# Tuning a minibinder against a FERM domain

The site on this FERM domain-containing protein posed a problem of mixed chemistry. Its helices exposed a stretch of hydrophobic and aromatic side chains, with charged and polar groups on the neighbouring loops and strands. A 93-residue helical minibinder had to fit both kinds of surface. All structures and binding outcomes here were computed, and none was tested by experiment.

Target sequence: MPNVLKVYLENGQTKAFRFESSTTVKDIVLTLQEKLSIRSIAHFALVLEEQYNLAKIHLLHEEELIAQVVQKRDSHDYRCLFRVCFVPRDPLDLLQEDPVAFEYLYLQVTLGLGEIMV

Starting binder: SLRKRLLRALKVLFDALMNNASDEDLEDALSDFEKAKDDFFSSKDGFPISKDSPFFKRYPKEAKEQNETFYRNILVFEEVAREELERRRRARQ

Modelled complex:
């Protein structure tokens, strides 16, 4: 479907977003914040993961236009992930003030350990 | 395996933190996690992206960066547990 971005979450869910020519990466992140009840988006980012090299990740900048991100790339070559990318200097703040973000970091690390195959 | 042991210890520690476990249970979970973490990362390929993997061979810089980020993210759980235990100790004063 044209103008739909699929975003994969570390909790196993997939969210689909219709977008317009003016929709930014930040617009998607803010919509995800609302849907997931995340207290702060400061810890999260959208990243592109290469389908051929599952550990290769490209961080998307907040001001980038979704239409341009998807236009430059074949949708079969990448997945868009919503991940914890920024941990505060005092990490207890993450647990105390944003336990959803803390749980996502746990899932992210757990998948990293469990998905390294022989 | 060391990877499996670290996974289990991480789950116990995470559950202890999220469920506000007793000081004793949190201390035990942290101690087990620290031992599992130290054993895993001191092993020959103590990172989730093995040096023998196709990804590491093709993109060694990116693999090293992701392994380092993973290590730093693992340390978050250890540091959170230590700081929470210290917070509890100070609150008893």
């Amino acid at each position: 479907m044209p103008n739909v971005l699929k975003v994969y979450l570390e909790n196993g869910q997939t969210k689909a977003f219709r977008f317009e020519s003016s929709t930014t990466v930040k617009d998607i992140v803010l919509t995800l914040q609302e849907k997931l009840s995340i207290r702060s988006i400061a810890h999260f980012a959208l990243v592109l993961e290469e389908q051929y090299n599952l550990a290769k990740i490209h961080l998307l900048h907040e001001e980038e236009l979704i239409a341009q991100v998807v236009q430059k790339r074949d949708s079969h070559d990448y997945r868009c992930l919503f991940r914890v990318c920024f941990v505060p200097r005092d990490p207890l703040d993450l647990l105390q003030e944003d336990p959803v973000a803390f749980e996502y970091l746990y899932l992210q690390v757990t998948l990293g350990l469990g998905e390294i195959m022989v | 395996s060391l990877r499996k042991r670290l996974l289990r210890a991480l789950k116990v520690l995470f559950d202890a933190l999220m469920n506000n476990a007793s000081d004793e249970d949190l201390e035990d979970a942290l101690s087990d996690f620290e031992k599992a973490k130290d054993d895993f990362f001191s092993s020959k390929d103590g990172f989730p992206i093995s040096k023998d993997s196709p990804f590491f061979k093709r993109y060694p810089k990116e693999a090293k960066e992701q392994n380092e980020t993973f290590y730093r993210n693992i340390l978050v759980f250890e540091e959170v547990a230590r700081e929470e235990l210290e917070r509890r100790r100070r609150a008893r004063q």

The binder lay against the target mainly through helices 1 and 4. In each round, a script changed binder residues in the working design, the best so far, and the variant was compared with it.

## Round 1: F40→L and Q66→L

Computed binding went down sharply. In helix 2, F40 had rested on target L113, which the smaller leucine hardly reached. In helix 4, Q66 had hydrogen-bonded to the backbone of target A55, whereas L66 had no polar group to offer and only grazed target I57. Either loss could have mattered, and the pair was discarded.

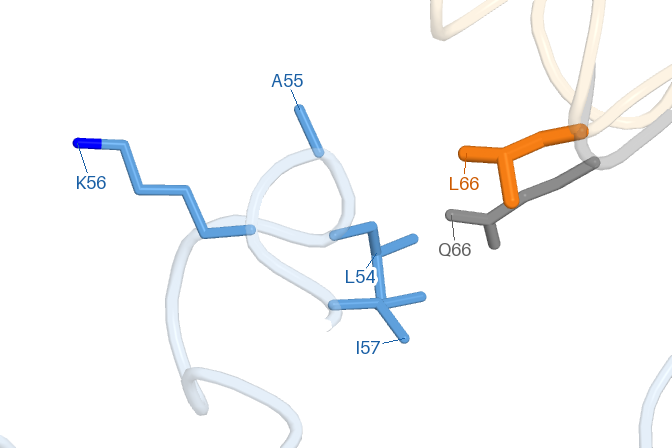
Q66→L near target A55 and I57, with the old side chain gray, the new one orange and target residues blue. Each close-up shows one of several predicted models, with close polar atoms joined by dashes; the discussion ignores those that don't recur across predictions.

## Round 2: L7→M and L10→M

Predicted binding held steady, so the leucines stayed. Within helix 1, M7 kept target L113 but let go of T110, while M10 added both to its contacts with target Y106 and V109. The flexible methionines seemed to share out the same surface differently.

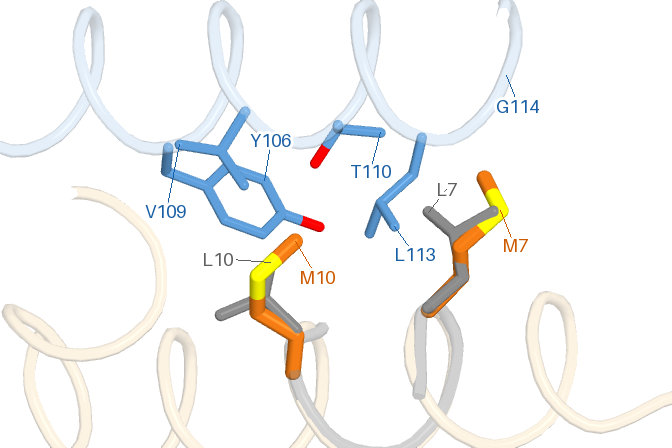
L7→M and L10→M beside target Y106, V109, T110 and L113.

## Round 3: M18→Y and V80→F

This pair was predicted to bind far worse and was rejected. M18 in helix 1 had touched target F102, and V80 in helix 4 had nestled among target P91, L92, L95 and F102. Crowding by the larger rings was plausible, but the variant could not be placed reliably on the target.

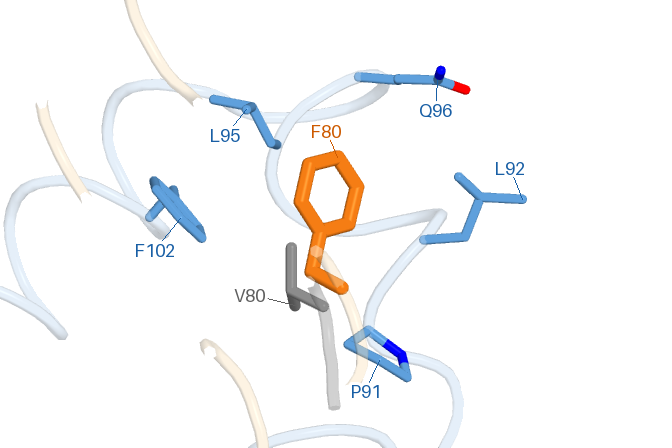
V80→F among target P91, L92, L95 and F102.

## Round 4: V80→F and E83→A

A large drop in affinity was expected, and neither change was kept. Alanine removed an acid in helix 4 that had touched target L92 and sat close to the like-charged target D90. Again no trustworthy binding pose emerged. V80→F was common to both failures, suggesting that its pocket was too small for a ring, though it was never tried alone.

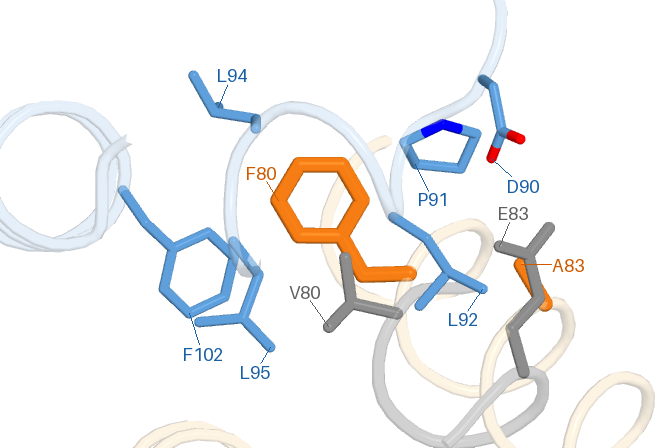
V80→F and E83→A near target D90, P91, L92 and L95.

## Round 5: F14→Y and Q66→Y

These changes were predicted to weaken binding and were dropped. Y14 in helix 1 met target F102, E103 and Y106 just as phenylalanine had. Y66 still touched target A55 but lacked the backbone hydrogen bond. That was the visible loss, although a cost from the new hydroxyl at position 14 could not be excluded.

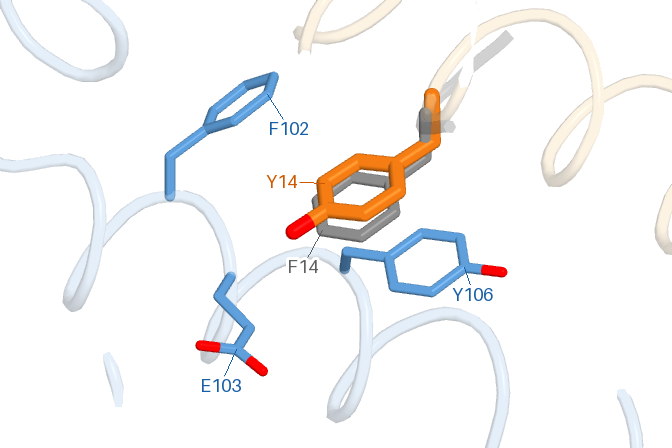
F14→Y against target F102, E103 and Y106.

## Round 6: N73→E

Computed binding went up, and E73 entered the working design. This helix 4 residue kept its contact with target L105 and gained a hydrogen bond to target Q108. Glutamate's extra reach and strongly accepting carboxylate probably suited this polar spot beside the hydrophobic surface.

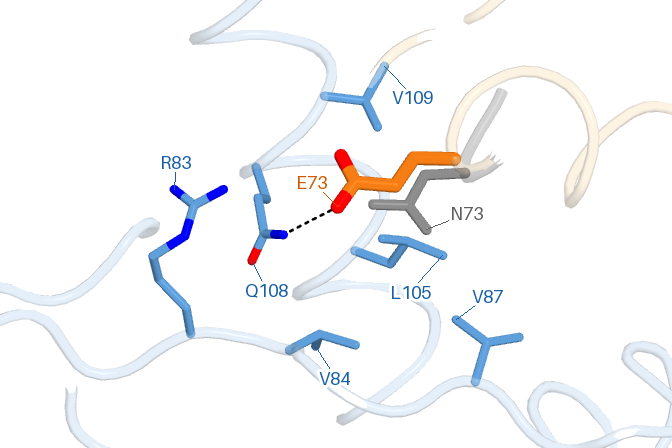
N73→E near target R83, L105 and Q108.

## Round 7: F70→N

The change was expected to reduce affinity, so F70 remained. Its ring, on helix 4, had covered target G112 and L113, while the short asparagine only brushed G112. Binder R3 and F40 also came away from target L113, and Q66 lost its hydrogen bond, suggesting that the surrounding interface had loosened.

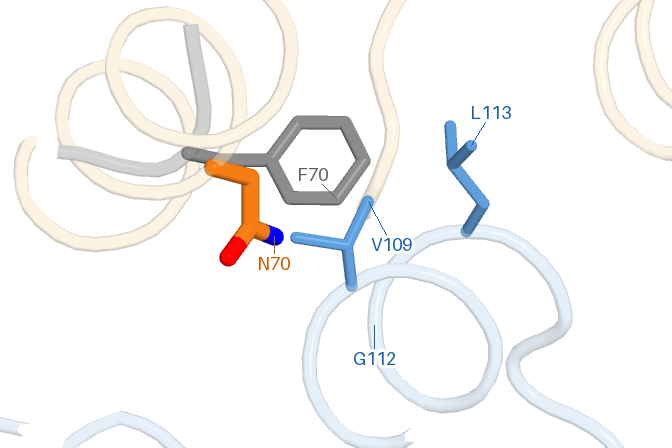
F70→N beside target G112 and L113.

## Round 8: F14→Y and E73→Q

The variant was predicted to bind much worse and was set aside. Y14 again kept its neighbours. Q73 still touched target L105 but no longer bonded to Q108. Elsewhere, binder Q66 lost its backbone bond while binder Y59 gained a hydrogen bond to target K56. The result fitted a preference for a carboxylate at position 73, though Y14 may have shared the blame.

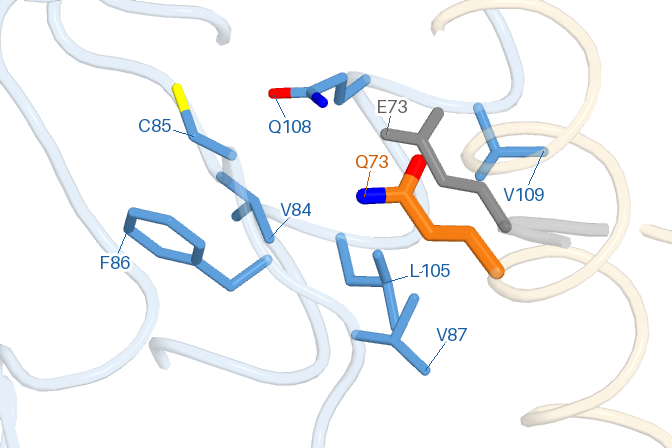
E73→Q near target V87, L105 and Q108.

## Round 9: L7→Q and K11→G

Computed binding barely moved, and the pair was not adopted. Q7 lay on target T110 and L113 as leucine had, and position 11, also in helix 1, only skimmed target Y106 before and after. Neither position appeared demanding.

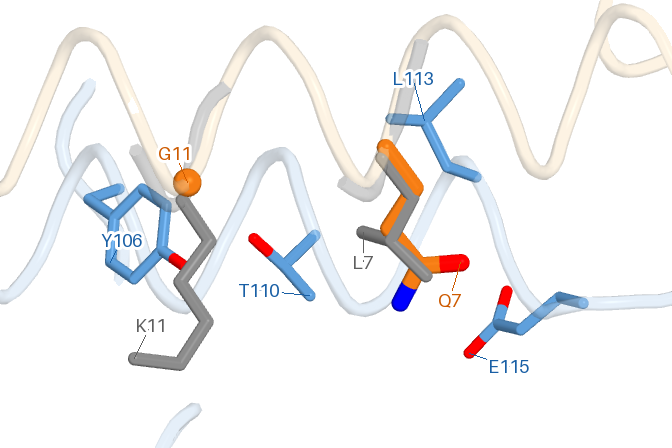
L7→Q and K11→G near target Y106, T110 and L113.

## Round 10: F70→W

Tryptophan was predicted to weaken binding and was not retained. It kept target G112 but exchanged L113 for I116. Binder R3 also left target L113, while binder P48 moved onto it. The larger ring apparently rearranged the packing without improving the fit.

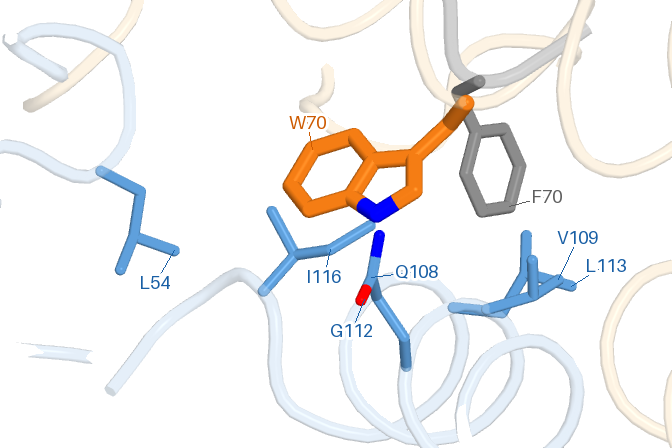
F70→W among target G112, L113 and I116.

## Round 11: F55→Y and E83→R

This combination was expected to enhance affinity and became the working design. Y55 in helix 3 kept target A55 and also reached K56. Binder R83 stayed on target L92 and, although glutamate's backbone hydrogen bond there disappeared, formed a salt bridge with target D90. Turning repulsion into attraction was an appealing explanation, but the changes were not tested separately.

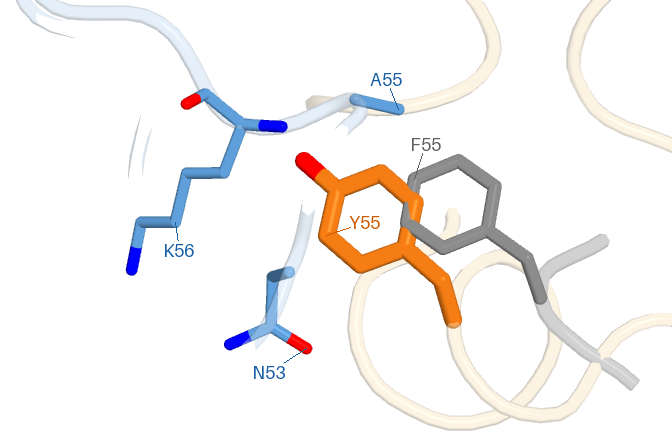
F55→Y beside target N53, A55 and K56.

## Round 12: R3→I

Computed binding went down, and R3 was retained. Near the start of helix 1, arginine had both touched target L113 and hydrogen-bonded to its backbone. Isoleucine touched target L113 and M117 but could not make that bond. Binder L6 and F40 also slipped off target L113, so the cost may have included disturbed packing nearby.

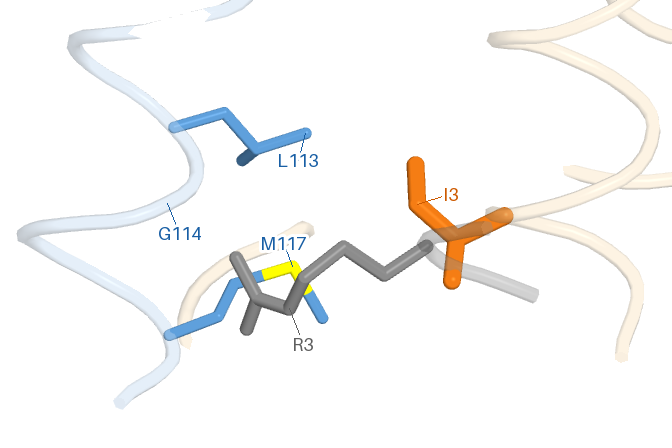
R3→I near target L113 and M117.

## Round 13: I49→T and F77→K

Predicted binding weakened drastically, and the pair was rejected. I49, in a loop, had scarcely met target A55, whereas F77 in helix 4 had sat among target F102, L105, Y106 and V109. The variant had no dependable pose. Replacing that central ring with a charge was the likelier cause.

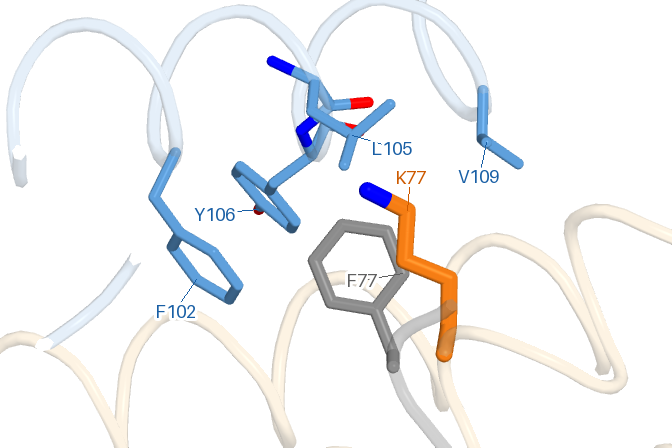
F77→K among target F102, L105, Y106 and V109.

## Round 14: M18→R and F70→E

The variant was predicted to bind worse and was abandoned. R18 traded contact with target F102 for a salt bridge to E103. E70 kept target G112 but lost L113, as did binder R3 and F40, and a salt bridge between binder E73 and target R83 disappeared. The new ion pair apparently did not repay these losses.

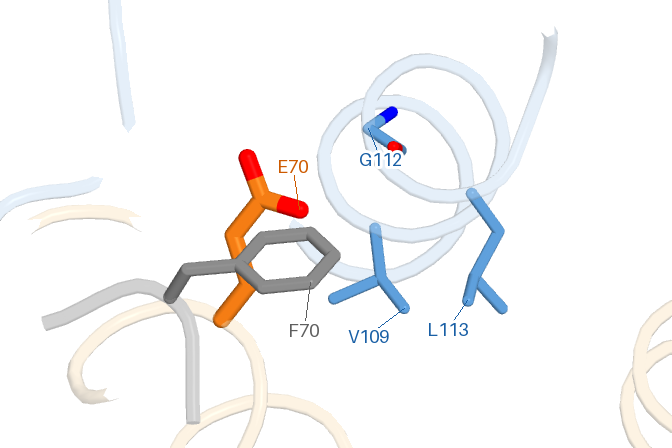
F70→E beside target V109, G112 and L113.

## Round 15: R3→Y and Y55→F

Affinity was expected to fall, so the working design stood. Y3 touched target M117, giving up arginine's contact and hydrogen bond with L113. F55 kept target A55 but swapped K56 for I116. Binder L6, L7 and F40 all left target L113, echoing round 12, although the reversion at position 55 could also have contributed.

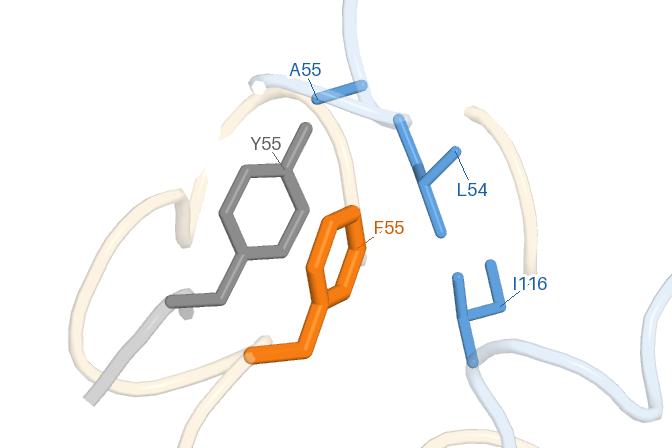
Y55→F near target L54, A55 and I116, with the old binder laid onto the new pose.

## Round 16: Q66→R and F70→R

Together these were predicted to strengthen binding, and both were carried forward. R66 exchanged the hydrogen bond to target A55 for a salt bridge with target E49. R70 left target G112 and L113 to pair with E115, and binder E62 settled against target A55. Long, positive side chains seemed to suit this acidic border, but their separate contributions were unknown.

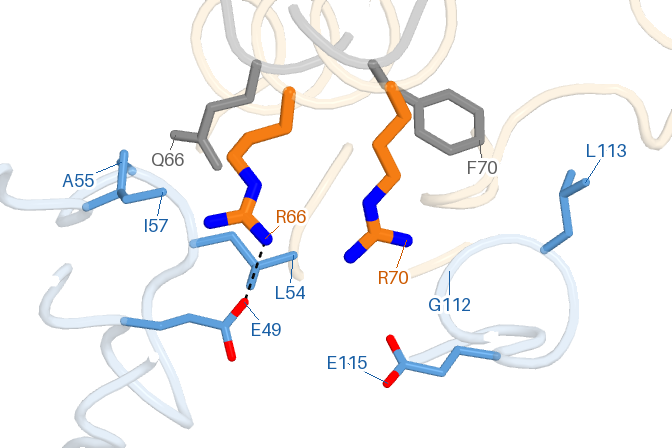
Q66→R and F70→R with target E49, A55, L113 and E115.

## Round 17: L10→R and E62→R

Computed binding dropped steeply, and both changes were discarded. L10 had lain on target Y106 and V109, and E62 in helix 4 on target A55. No reliable complex was modelled. Since methionine had been tolerated at position 10, forcing a charge onto that hydrophobic surface was a plausible cause.

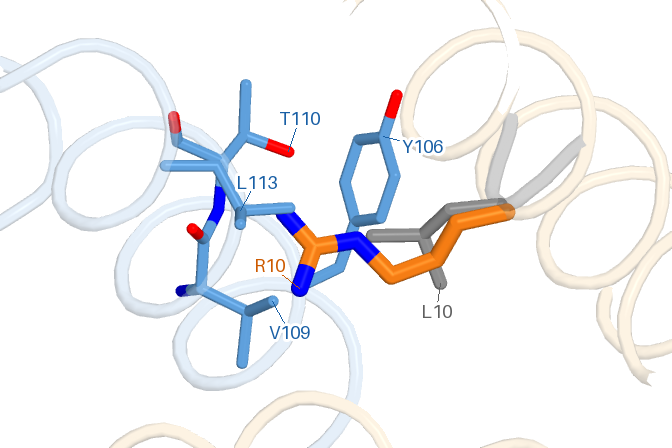
L10→R near target Y106 and V109, with the variant laid onto the earlier design's pose.

## Round 18: R3→L and E62→R

Predicted affinity was essentially unchanged, and the pair was not taken up. By now R3 hardly reached target L113, perhaps leaving little to lose, and leucine rested against it. R62 only grazed target A55. Its tolerance here pointed to L10→R as the trouble in round 17. Binder R70 also lost its salt bridge at no evident net cost.

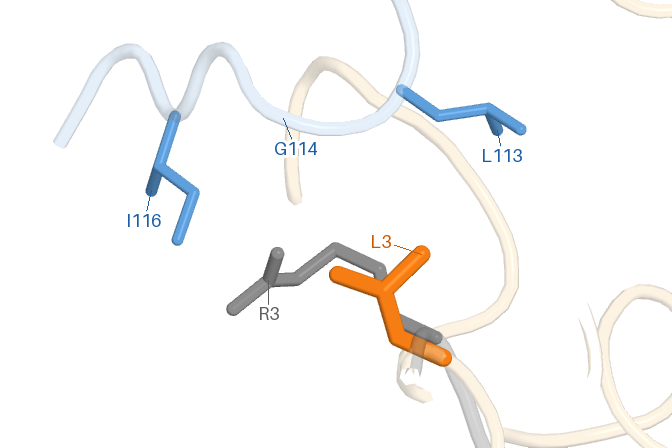
R3→L near target L113 and I116.

## Round 19: R70→H

Computed binding stayed about level, and R70 was kept. Histidine gave up the salt bridge to target E115 and lay on L113 instead, while binder L10 lost target V109. With R66 present, that bridge appeared replaceable by packing.

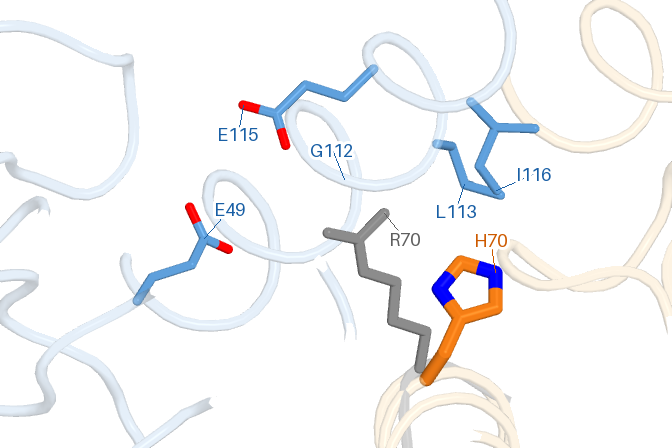
R70→H among target G112, L113 and E115.

## What the predictions favor

The best design came from round 16 and carried F55→Y, Q66→R, F70→R, N73→E and E83→R. It had a confidently modelled interface and was predicted to bind far better than the starting binder.

Final binder: SLRKRLLRALKVLFDALMNNASDEDLEDALSDFEKAKDDFFSSKDGFPISKDSPYFKRYPKEAKERNETRYREILVFEEVARRELERRRRARQ

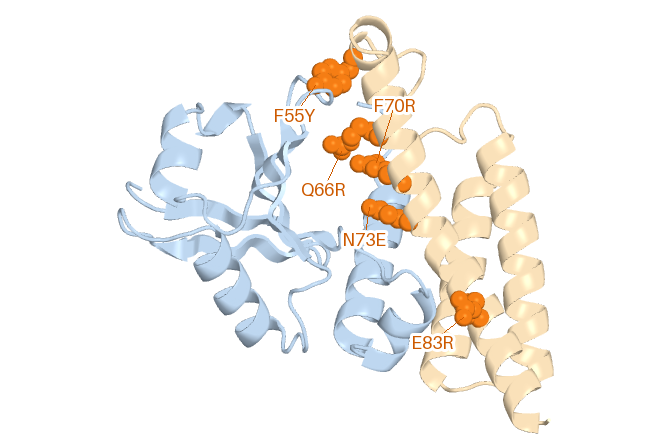
The whole final complex, with the target pale blue, the binder pale orange and side chains that differ from the start as orange spheres.

The predictions favored a hydrophobic centre, with binder L10, F14, L17, F77 and V80 covering the target helices from P91 to V109, and binder L6, L7, F40 and I74 around target L113. Variants with a charge at position 10 or 77, or a ring at 80, fared very badly, although each carried another change. Positions 7 and 11 were more forgiving.

At the edges, they favored complementary charges. Binder E73, the only gain shown in isolation, met target Q108 and R83. Binder R83 paired with target D90, and binder R66 with target E49, while binder Y55 hydrogen-bonded to the backbone of target L54 and A55. Alongside R66, position 70 accepted either arginine reaching target E115 or histidine resting on L113. Asparagine and tryptophan there were disfavored relative to phenylalanine, and changes that loosened the packing around target L113 without a compensating interaction generally reduced predicted affinity.